# Fitting a helical minibinder to AdeR

A surface that mixes oily and charged side chains sets a binder two tasks: cover the hydrocarbon, and leave the polar groups with partners or access to water. This site on AdeR, an OmpR-family two-component response regulator from Kosakonia oryzendophytica, is such a surface. The binder addressing it has 75 residues. All structures and binding effects described here come from computation, not from measurements at the bench.

Target sequence: MNKQRILLVEDDDEIAAVLKAYLEKAQFCVEHAENGVIALDRFRMTQPQLVILDVRMPGWQVLTALRQSENTPIIMLTDDDDYIDKLSSLGTSANEHIVKPFNLAEVVVRTEAILRRTTHDNEQHVILSSRSIEINLARHRVRIRPTNLEIAQWLTMTEFRLLTQFVREPERVYSRDELIETCMLKGNTLPRTVDSHVSKLRRKLEEAGAANLLKSVRGFGYRLGEKKWLKDSANN

Starting binder: MSEEELTKEVLYDRLDELGKMMEKMKDKENRKIVFIRLFMIFMMIRNNLNDLEEIKEFIEELRELIEELMEEENQ

Co-folded model of the target and the binder:
Amino acid sequence: MNKQRILLVEDDDEIAAVLKAYLEKAQFCVEHAENGVIALDRFRMTQPQLVILDVRMPGWQVLTALRQSENTPIIMLTDDDDYIDKLSSLGTSANEHIVKPFNLAEVVVRTEAILRRTTHDNEQHVILSSRSIEINLARHRVRIRPTNLEIAQWLTMTEFRLLTQFVREPERVYSRDELIETCMLKGNTLPRTVDSHVSKLRRKLEEAGAANLLKSVRGFGYRLGEKKWLKDSANN
Amino acid sequence: MSEEELTKEVLYDRLDELGKMMEKMKDKENRKIVFIRLFMIFMMIRNNLNDLEEIKEFIEELRELIEELMEEENQ
């Protein structure tokens, strides 16, 4: 039976032993690393499904590997709740960011919740497709069909969310207020900020060979406006 | 693609420089504070949460904080 693998980056052996025991009781396979250099090596060797970092031991070196593994969730253990509000204002999930070290059961529950959600996404909502664009939501991938270019790394998360929304219902017109509510960070977001993000997204799509996909509907908003790509279908 | 402008890789490289500076700090509480901010910026970059210019500004603010804290340690 394949257990999901957790990398625990923690220099306190007592905390590590207790966390490992709790996670193993929950049927996870736990790799322990006492510093960031070891954590980097262990990440590369074992390819864990989730990483737990303790802020009291700055294991920043493992982040080097995590920059290339964008779908690997990270739980940060902290003894200070003050930065949680900042992370939440940046649109990140509360499950992924802050757990006090002394609430070990919460770490297990958050780990289960994060990994269960990721598994569900893989089973039910993995691929969104249109004639020109294929999006793998779980892996954060965006392929442009005419050119076969992978462009997810060109997009901000806002641009990715916008594109995902457009591809989900291609003929639907989305208002600026709708796009703010669903695709943008909370706070002082103005409707014209939507125009800026759409403009940047449009330019990136054009650079990738997918010109004229985003249509402005005067007075109403934006939609995906694809033509049939009979030429591309015939070549496949 | 912003070939002449900031990229995620450029921002990651700048963040790595701050990580190396953080390791030179002597005060454990200051390192913790810096690491939390460094992690926040990492998550912004990885998750594309902000415009690259905004992230660049956060990186420069963290650099200034690190330099200020290190000066205080050397008094």

Each mutant is made from the baseline, the best design so far, and compared with it. Its substitutions carry forward only if it ranks better. Substitutions are always in the binder, and target residues are identified as such.

## Helix 2 and its polar neighbours

What happens when Met1→Ile, Lys8→Arg, Phe35→Met and Met43→Gln arrive together? Phe35 lies against target Val55, Pro58, Gly59, Trp60 and Met76, and Lys8 forms a salt bridge with target Glu70. Neither methionine has a lasting partner.

Result: Predicted binding is reduced. Arg8 keeps the bridge and Gln43 hydrogen-bonds to target Glu96, but Met35 reaches only target Val55 and Trp60. Losing the broad aromatic face is a plausible cause, though it is not tested alone.

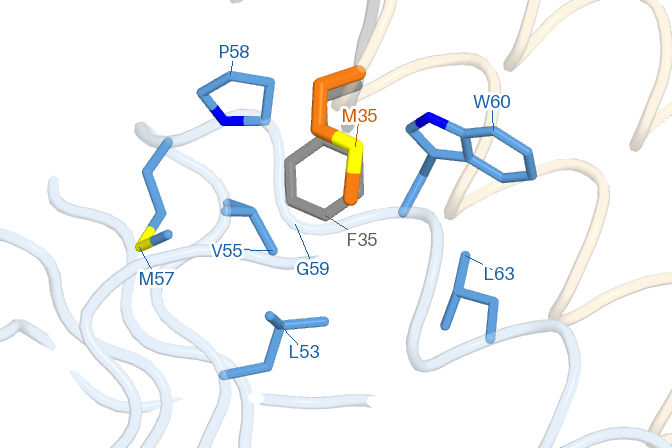
Phe35→Met near target Val55, Pro58 and Trp60, with the old side chain gray, the new one orange and target residues blue. In every panel, a dashed line is a polar contact in that particular model; the text goes by what most predictions agree on, which may be fewer bonds.

How does helix 1 take Glu9→Asp and Glu23→Ile? Glu9 pairs with target Arg67, while Glu23 touches target Trp60 and hydrogen-bonds to it and Gln61.

Result: Predicted binding is essentially unchanged. Asp9 preserves the salt bridge and adds a backbone hydrogen bond. Ile23 gives up its predecessor's hydrogen bonds but still touches the tryptophan, so those bonds may be dispensable.

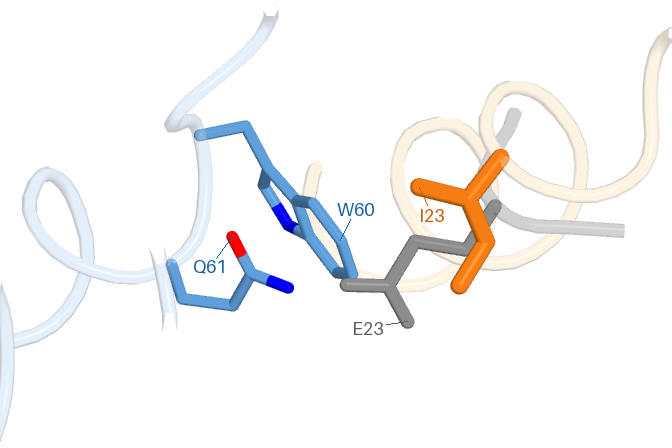
Glu23→Ile beside target Trp60 and Gln61.

What does Asn47→Leu do at the end of helix 2, where the asparagine only grazes target Met157?

Result: The mutant ranks worse. Leu47 meets target His97, and contacts shift elsewhere: binder Phe35, Phe39 and Met43 gain partners while Lys20, Met22 and Lys32 lose them. The leucine may nudge the whole binder, but this exchange does not clearly explain the decline.

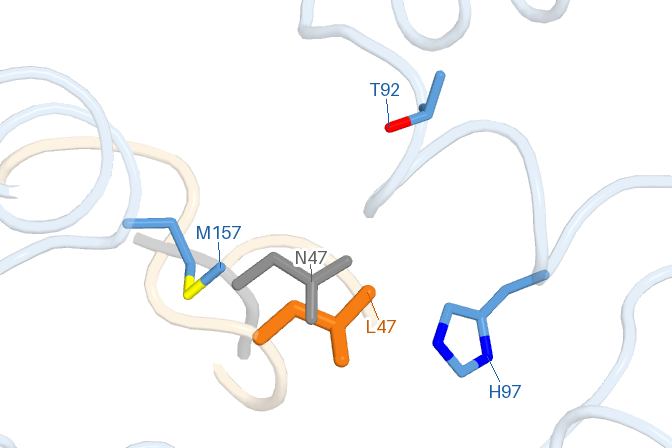
Asn47→Leu near target Thr92, His97 and Met157.

What is the effect of adding a hydroxyl through Phe42→Tyr? The original ring nestles against target Leu63, Leu66 and Arg67.

Result: The modelled interface deteriorates. Tyr42 stays on target Leu63 and hydrogen-bonds to its backbone, but loses Leu66 and Arg67. Accommodating the hydroxyl probably pulls the ring out of a snug fit.

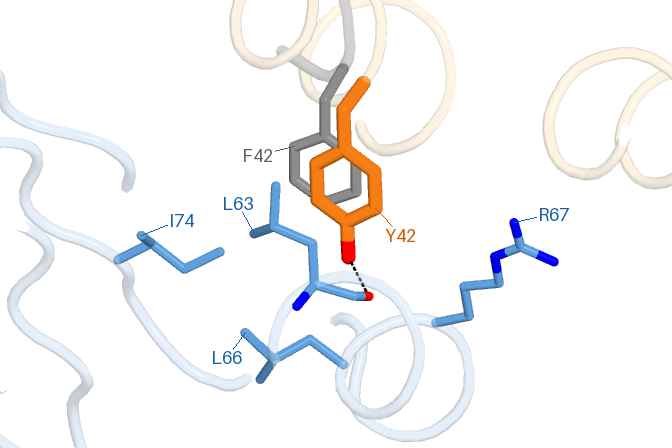
Phe42→Tyr among target Leu63, Leu66, Arg67 and Ile74.

How do Phe35→Leu and Ile36→Leu compare with the originals? Phe35 covers the target patch from Val55 to Trp60, and Ile36 touches target Val55 and Tyr83.

Result: This pair comes out behind in the prediction. Leu36 contacts target Tyr83, Lys86 and Leu87, but Leu35 merely brushes its surroundings. As with methionine, a nonpolar side chain without the ring seems to cover this patch poorly, although Leu36 may share the blame.

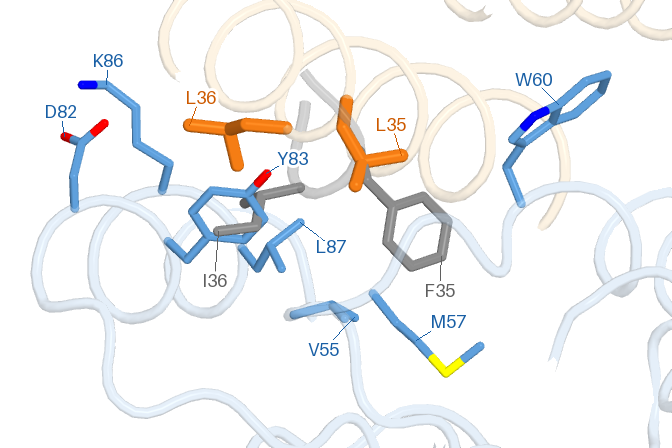
Phe35→Leu and Ile36→Leu near target Val55, Trp60, Tyr83 and Leu87.

## The loop and the nonpolar centre

What follows from Glu23→Asp, Asn48→Pro, Leu49→Glu and Phe58→Lys? Glu23 bonds to target Trp60 and Gln61. In the loop, Asn48 engages target Leu155 through Met157, and Leu49 touches target Leu90 and Met157. Phe58, in helix 3, has no regular target partner.

Result: The set is predicted to be harmless. Asp23 keeps the hydrogen bonds, Pro48 and Glu49 disengage, and Lys58 stays uninvolved. Either the original loop contributes little or gains elsewhere offset its loss.

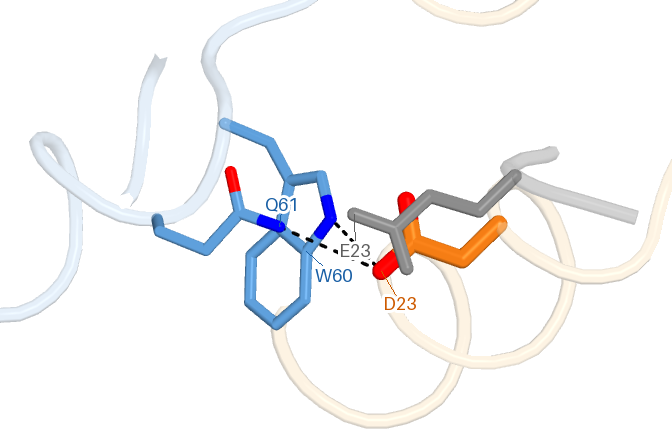
Glu23→Asp beside target Trp60 and Gln61.

How does Phe39→Tyr fare where the ring sits against target Leu63, Ile74 and Met76?

Result: The prediction hardly moves. Tyr39 retains those partners and adds target Leu87, while binder Arg46 loses touch with target Ile74. This spot apparently has room for a hydroxyl, provided the ring remains.

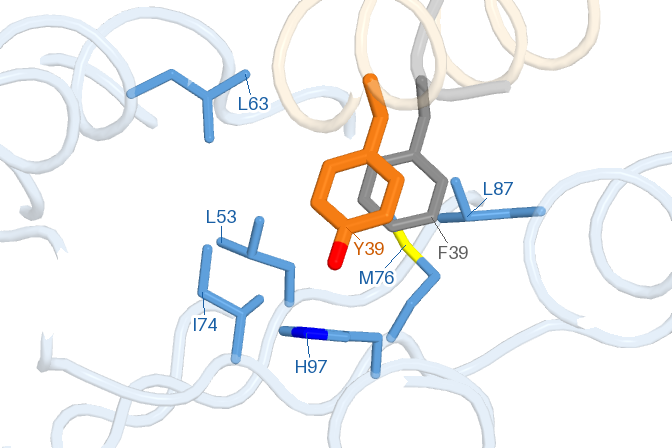
Phe39→Tyr among target Leu63, Ile74, Met76 and Leu87.

What comes of combining Glu23→Lys, Phe35→Thr, Arg37→Lys and Met43→Trp? Glu23 and Phe35 both contact target Trp60, whereas Arg37 and Met43 make no consistent contact.

Result: Predicted binding is sharply reduced, and the binder cannot be placed reliably, so its new contacts are unknown. Shrinking the ring at 35, reversing the charge at 23 and adding bulk at 43 could each contribute.

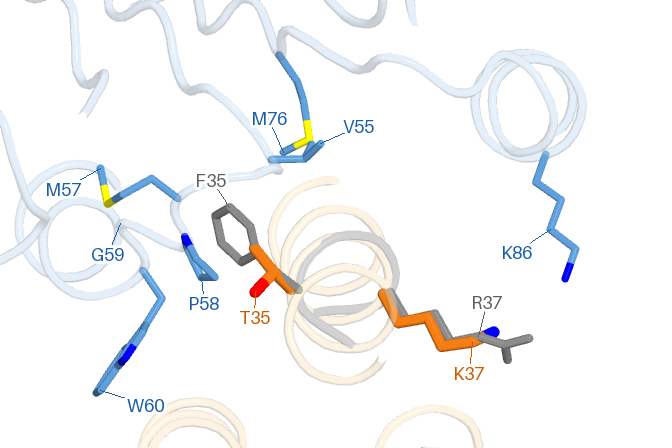
Phe35→Thr and Arg37→Lys, laid onto the earlier design's pose, near target Val55, Trp60, Met76 and Lys86.

What about Glu9→Arg with Leu49→Tyr? Glu9 has its salt bridge to target Arg67, and Leu49 rests on target Leu90 and Met157.

Result: The mutant ranks level with the baseline. Arg9 loses the bridge and Tyr49 only skims target Leu90. Binder Asp13 and Asp16 also pair with target Arg67, which may make the acid at 9 expendable.

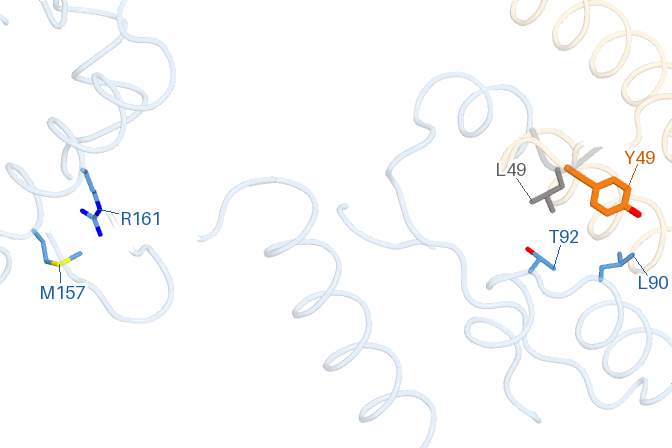
Leu49→Tyr near target Leu90, Thr92, Met157 and Arg161.

## Around target Trp60, Arg67 and Tyr83

How does the interface respond to Asp16→Glu and Ile36→Gln? Asp16 touches target Trp60 and pairs with Arg67, while Ile36 leans on target Val55 and Tyr83.

Result: Predicted binding is improved, and both substitutions enter the baseline. The longer Glu16 keeps its partners and also reaches target Thr64. Gln36 likewise keeps its own and adds hydrogen bonds to target Thr78, Asp80 and, through the backbone, Tyr83. An amide plausibly suits this polar border, but the two contributions cannot be separated.

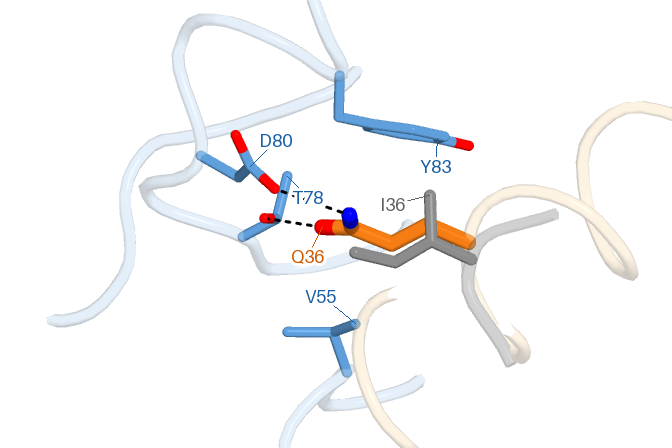
Ile36→Gln among target Val55, Thr78, Asp80 and Tyr83.

What does Phe42→Tyr do in this new background, with Phe42 still against target Leu63, Leu66 and Arg67?

Result: It is again predicted to be harmful. The hydrogen bond now goes to the backbone of target Arg67, yet the close fit again narrows to Leu63. With either backbone partner, the bond seems not to repay the lost packing.

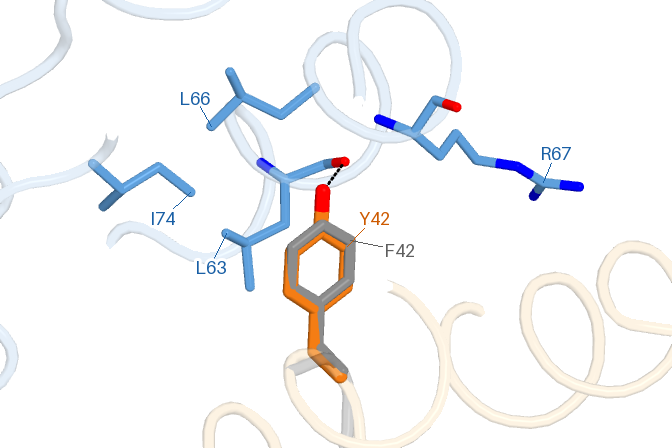
Phe42→Tyr near target Leu63, Leu66 and Arg67, with the old binder laid onto the new pose.

Where do Glu23→Leu and Leu38→Phe lead? Glu23 hydrogen-bonds to target Trp60 and Gln61, and Leu38 lightly brushes target Leu63.

Result: The mutant falls behind in the prediction. Leu23 touches target Trp60 without hydrogen bonding, Phe38 contacts target Trp60 and Leu63, and binder Gln36 loses its packing against target Asp80. Because isoleucine was tolerated at 23, crowding by Phe38 is a reasonable but unproven suspect.

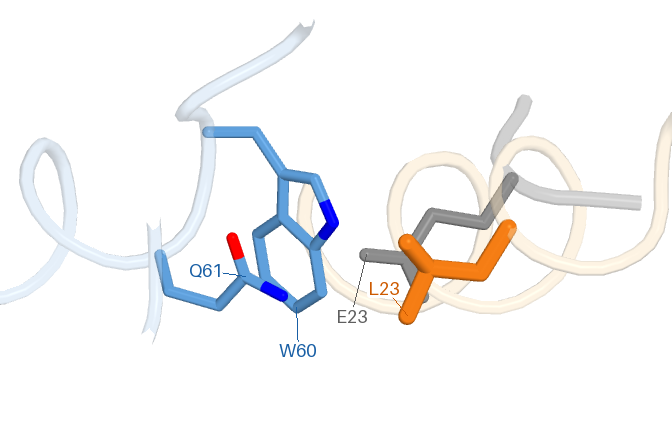
Glu23→Leu beside target Trp60 and Gln61.

What does removing a hydroxyl through Tyr12→Phe change, given that this ring lies along target Arg67?

Result: Predicted binding stays about the same. Phe12 keeps that contact and adds a backbone hydrogen bond, while binder Arg46 loses a salt bridge to target Glu96. The ring probably supplies most of what this position offers.

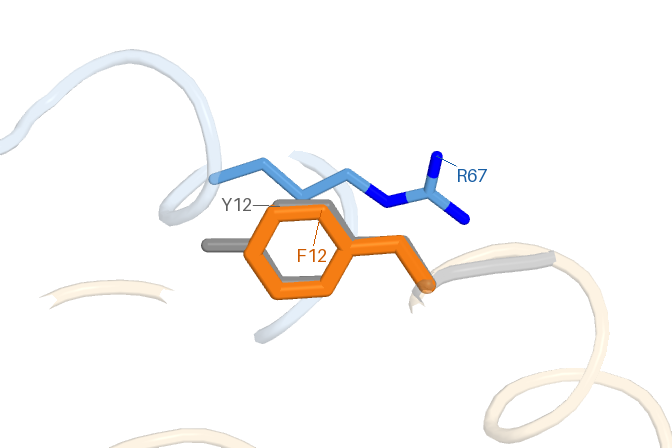
Tyr12→Phe beside target Arg67, with the old binder laid onto the new pose.

How does the site receive Phe39→Lys? In the current baseline, Phe39 is surrounded by target Leu53, Leu63, Ile74 and Met76.

Result: The mutant ranks far worse, and no trustworthy binding arrangement emerges. Lysine removes the ring that tyrosine preserved and would bring a charge among oily side chains, where shedding water is likely to be costly.

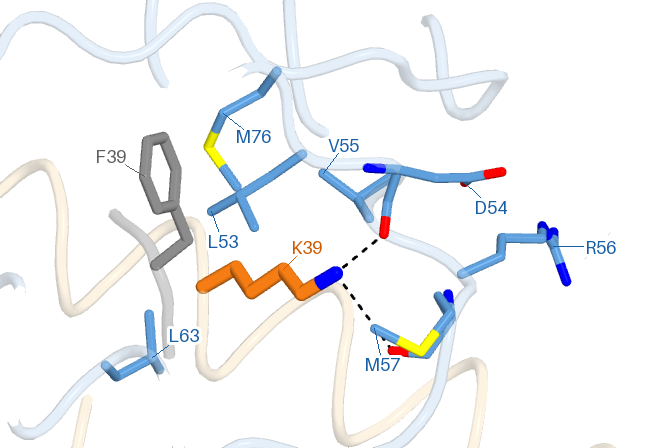
Phe39→Lys with target Leu53, Val55, Met57, Leu63 and Met76.

## The flanks of the interface

What is the joint effect of Glu9→Asp, Lys20→Asn, Lys32→Asn and Leu49→Phe? Glu9 pairs with target Arg67 and Lys20 touches target Trp60. Lys32 contacts target Val55 and forms a salt bridge with Asp79, and Leu49 now only grazes target Ser93.

Result: The modelled interface deteriorates. Asp9 and Asn20 keep their partners, Asn32 shifts to target Arg56, and Phe49 just skims target Leu90 and Gly91. The Asp79 bridge disappears, as do binder Gln36's contacts with target Asp80. Loosening this polar edge may matter, but no single cause is isolated.

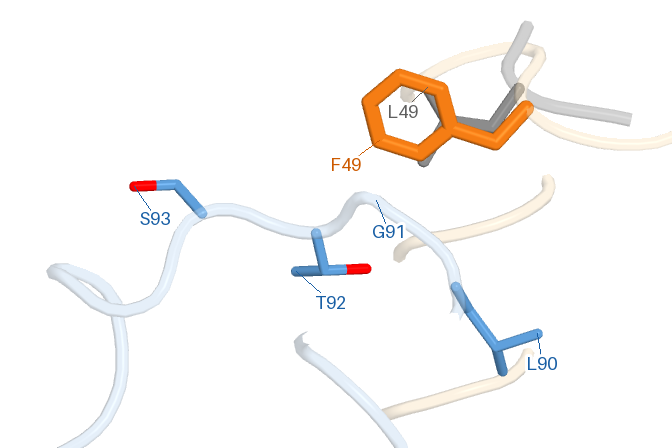
Leu49→Phe near target Leu90, Gly91, Thr92 and Ser93.

What does Glu23→Asp do on its own, shortening the acid that bonds to target Trp60 and Gln61?

Result: It is predicted to be helpful and joins the baseline. Asp23 keeps the same contacts. Elsewhere, binder Arg31 reaches target Pro58, Phe35 trades target Met76 for Met57, and Lys32 lets go of target Val55 and Asp79, so that salt bridge is not essential. The shorter acid may let the helices settle differently, though the contacts offer no clear explanation. Its earlier appearance showed no net gain, but came with other substitutions on an older baseline.

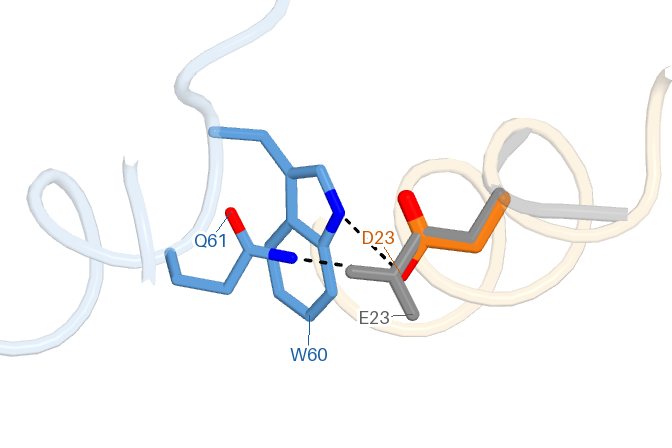
Glu23→Asp beside target Trp60 and Gln61, with the old binder laid onto the new pose.

How do Lys20→Tyr, Arg31→Lys, Met40→Leu and Leu49→Phe work together? Lys20 touches target Trp60 and Arg31 touches target Pro58. Met40 spans target Tyr83, Lys86, Leu87 and Leu90, while Leu49 is back against target Leu90 and Met157.

Result: The mutant comes out ahead in the prediction, and all its substitutions are kept. Tyr20 stays on target Trp60, Lys31 eases away from Pro58, and Leu40 retains its partners except Tyr83. Phe49 settles among target Ser89, Leu90, Met157, Met184 and Leu185, with backbone hydrogen bonds to Thr158. Filling that largely nonpolar niche is an attractive explanation, but Phe49 missed it in the earlier mutant, so any benefit seems to depend on context.

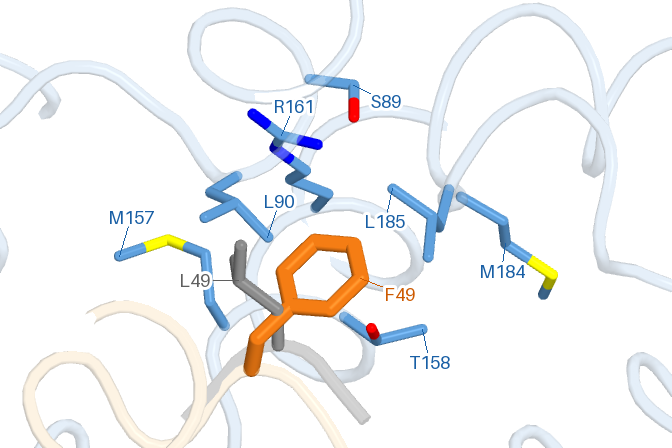
Leu49→Phe among target Leu90, Met157, Thr158, Met184 and Leu185.

## What this surface asks of a binder

That last mutant is the best design overall. It ranks far above the start, with a confidently predicted interface, and carries Asp16→Glu, Lys20→Tyr, Glu23→Asp, Arg31→Lys, Ile36→Gln, Met40→Leu and Leu49→Phe.

Final binder: MSEEELTKEVLYDRLEELGYMMDKMKDKENKKIVFQRLFLIFMMIRNNFNDLEEIKEFIEELRELIEELMEEENQ

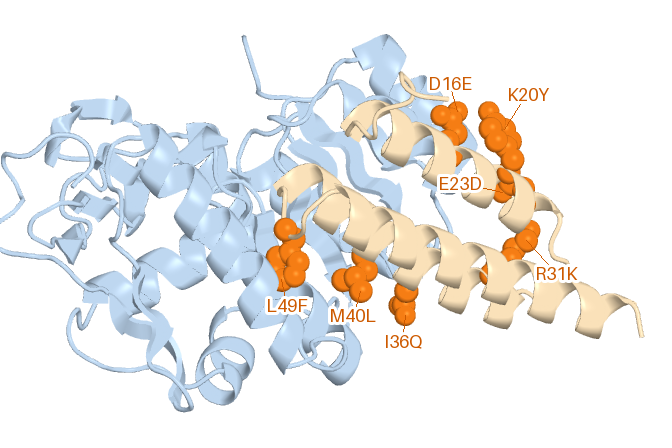
The final complex, with the target pale blue, the binder pale orange and side chains that differ from the start as orange spheres.

The predictions favor an aromatic stripe along binder helix 2. Position 35 appears to need phenylalanine over target Val55, Pro58 and Trp60, although its replacements were only tested in combination. Position 39 accepts phenylalanine or tyrosine against target Leu63 and Met76, while position 42 prefers phenylalanine beside target Leu63 and Leu66. Nonpolar Leu40 and Met44 cover target Leu90.

Around this centre, the favored designs place acids near target Arg67, a ring at binder position 12 and aspartate at 23, facing target Trp60 and Gln61. Glu16 and Gln36 are favored as a pair, though Gln36's bonds to target Thr78 and Asp80 do not persist in the final model. Tyr20 and Phe49 are supported only as part of their group.

The predictions argue against lysine at binder position 39, a hydroxyl at 42, leucine at 47 and, less certainly, giving up the ring at 35. They leave the most freedom at the edges, at positions such as 9 and 49, and little in the nonpolar centre, where an added hydrogen bond may not make up for a poorer fit.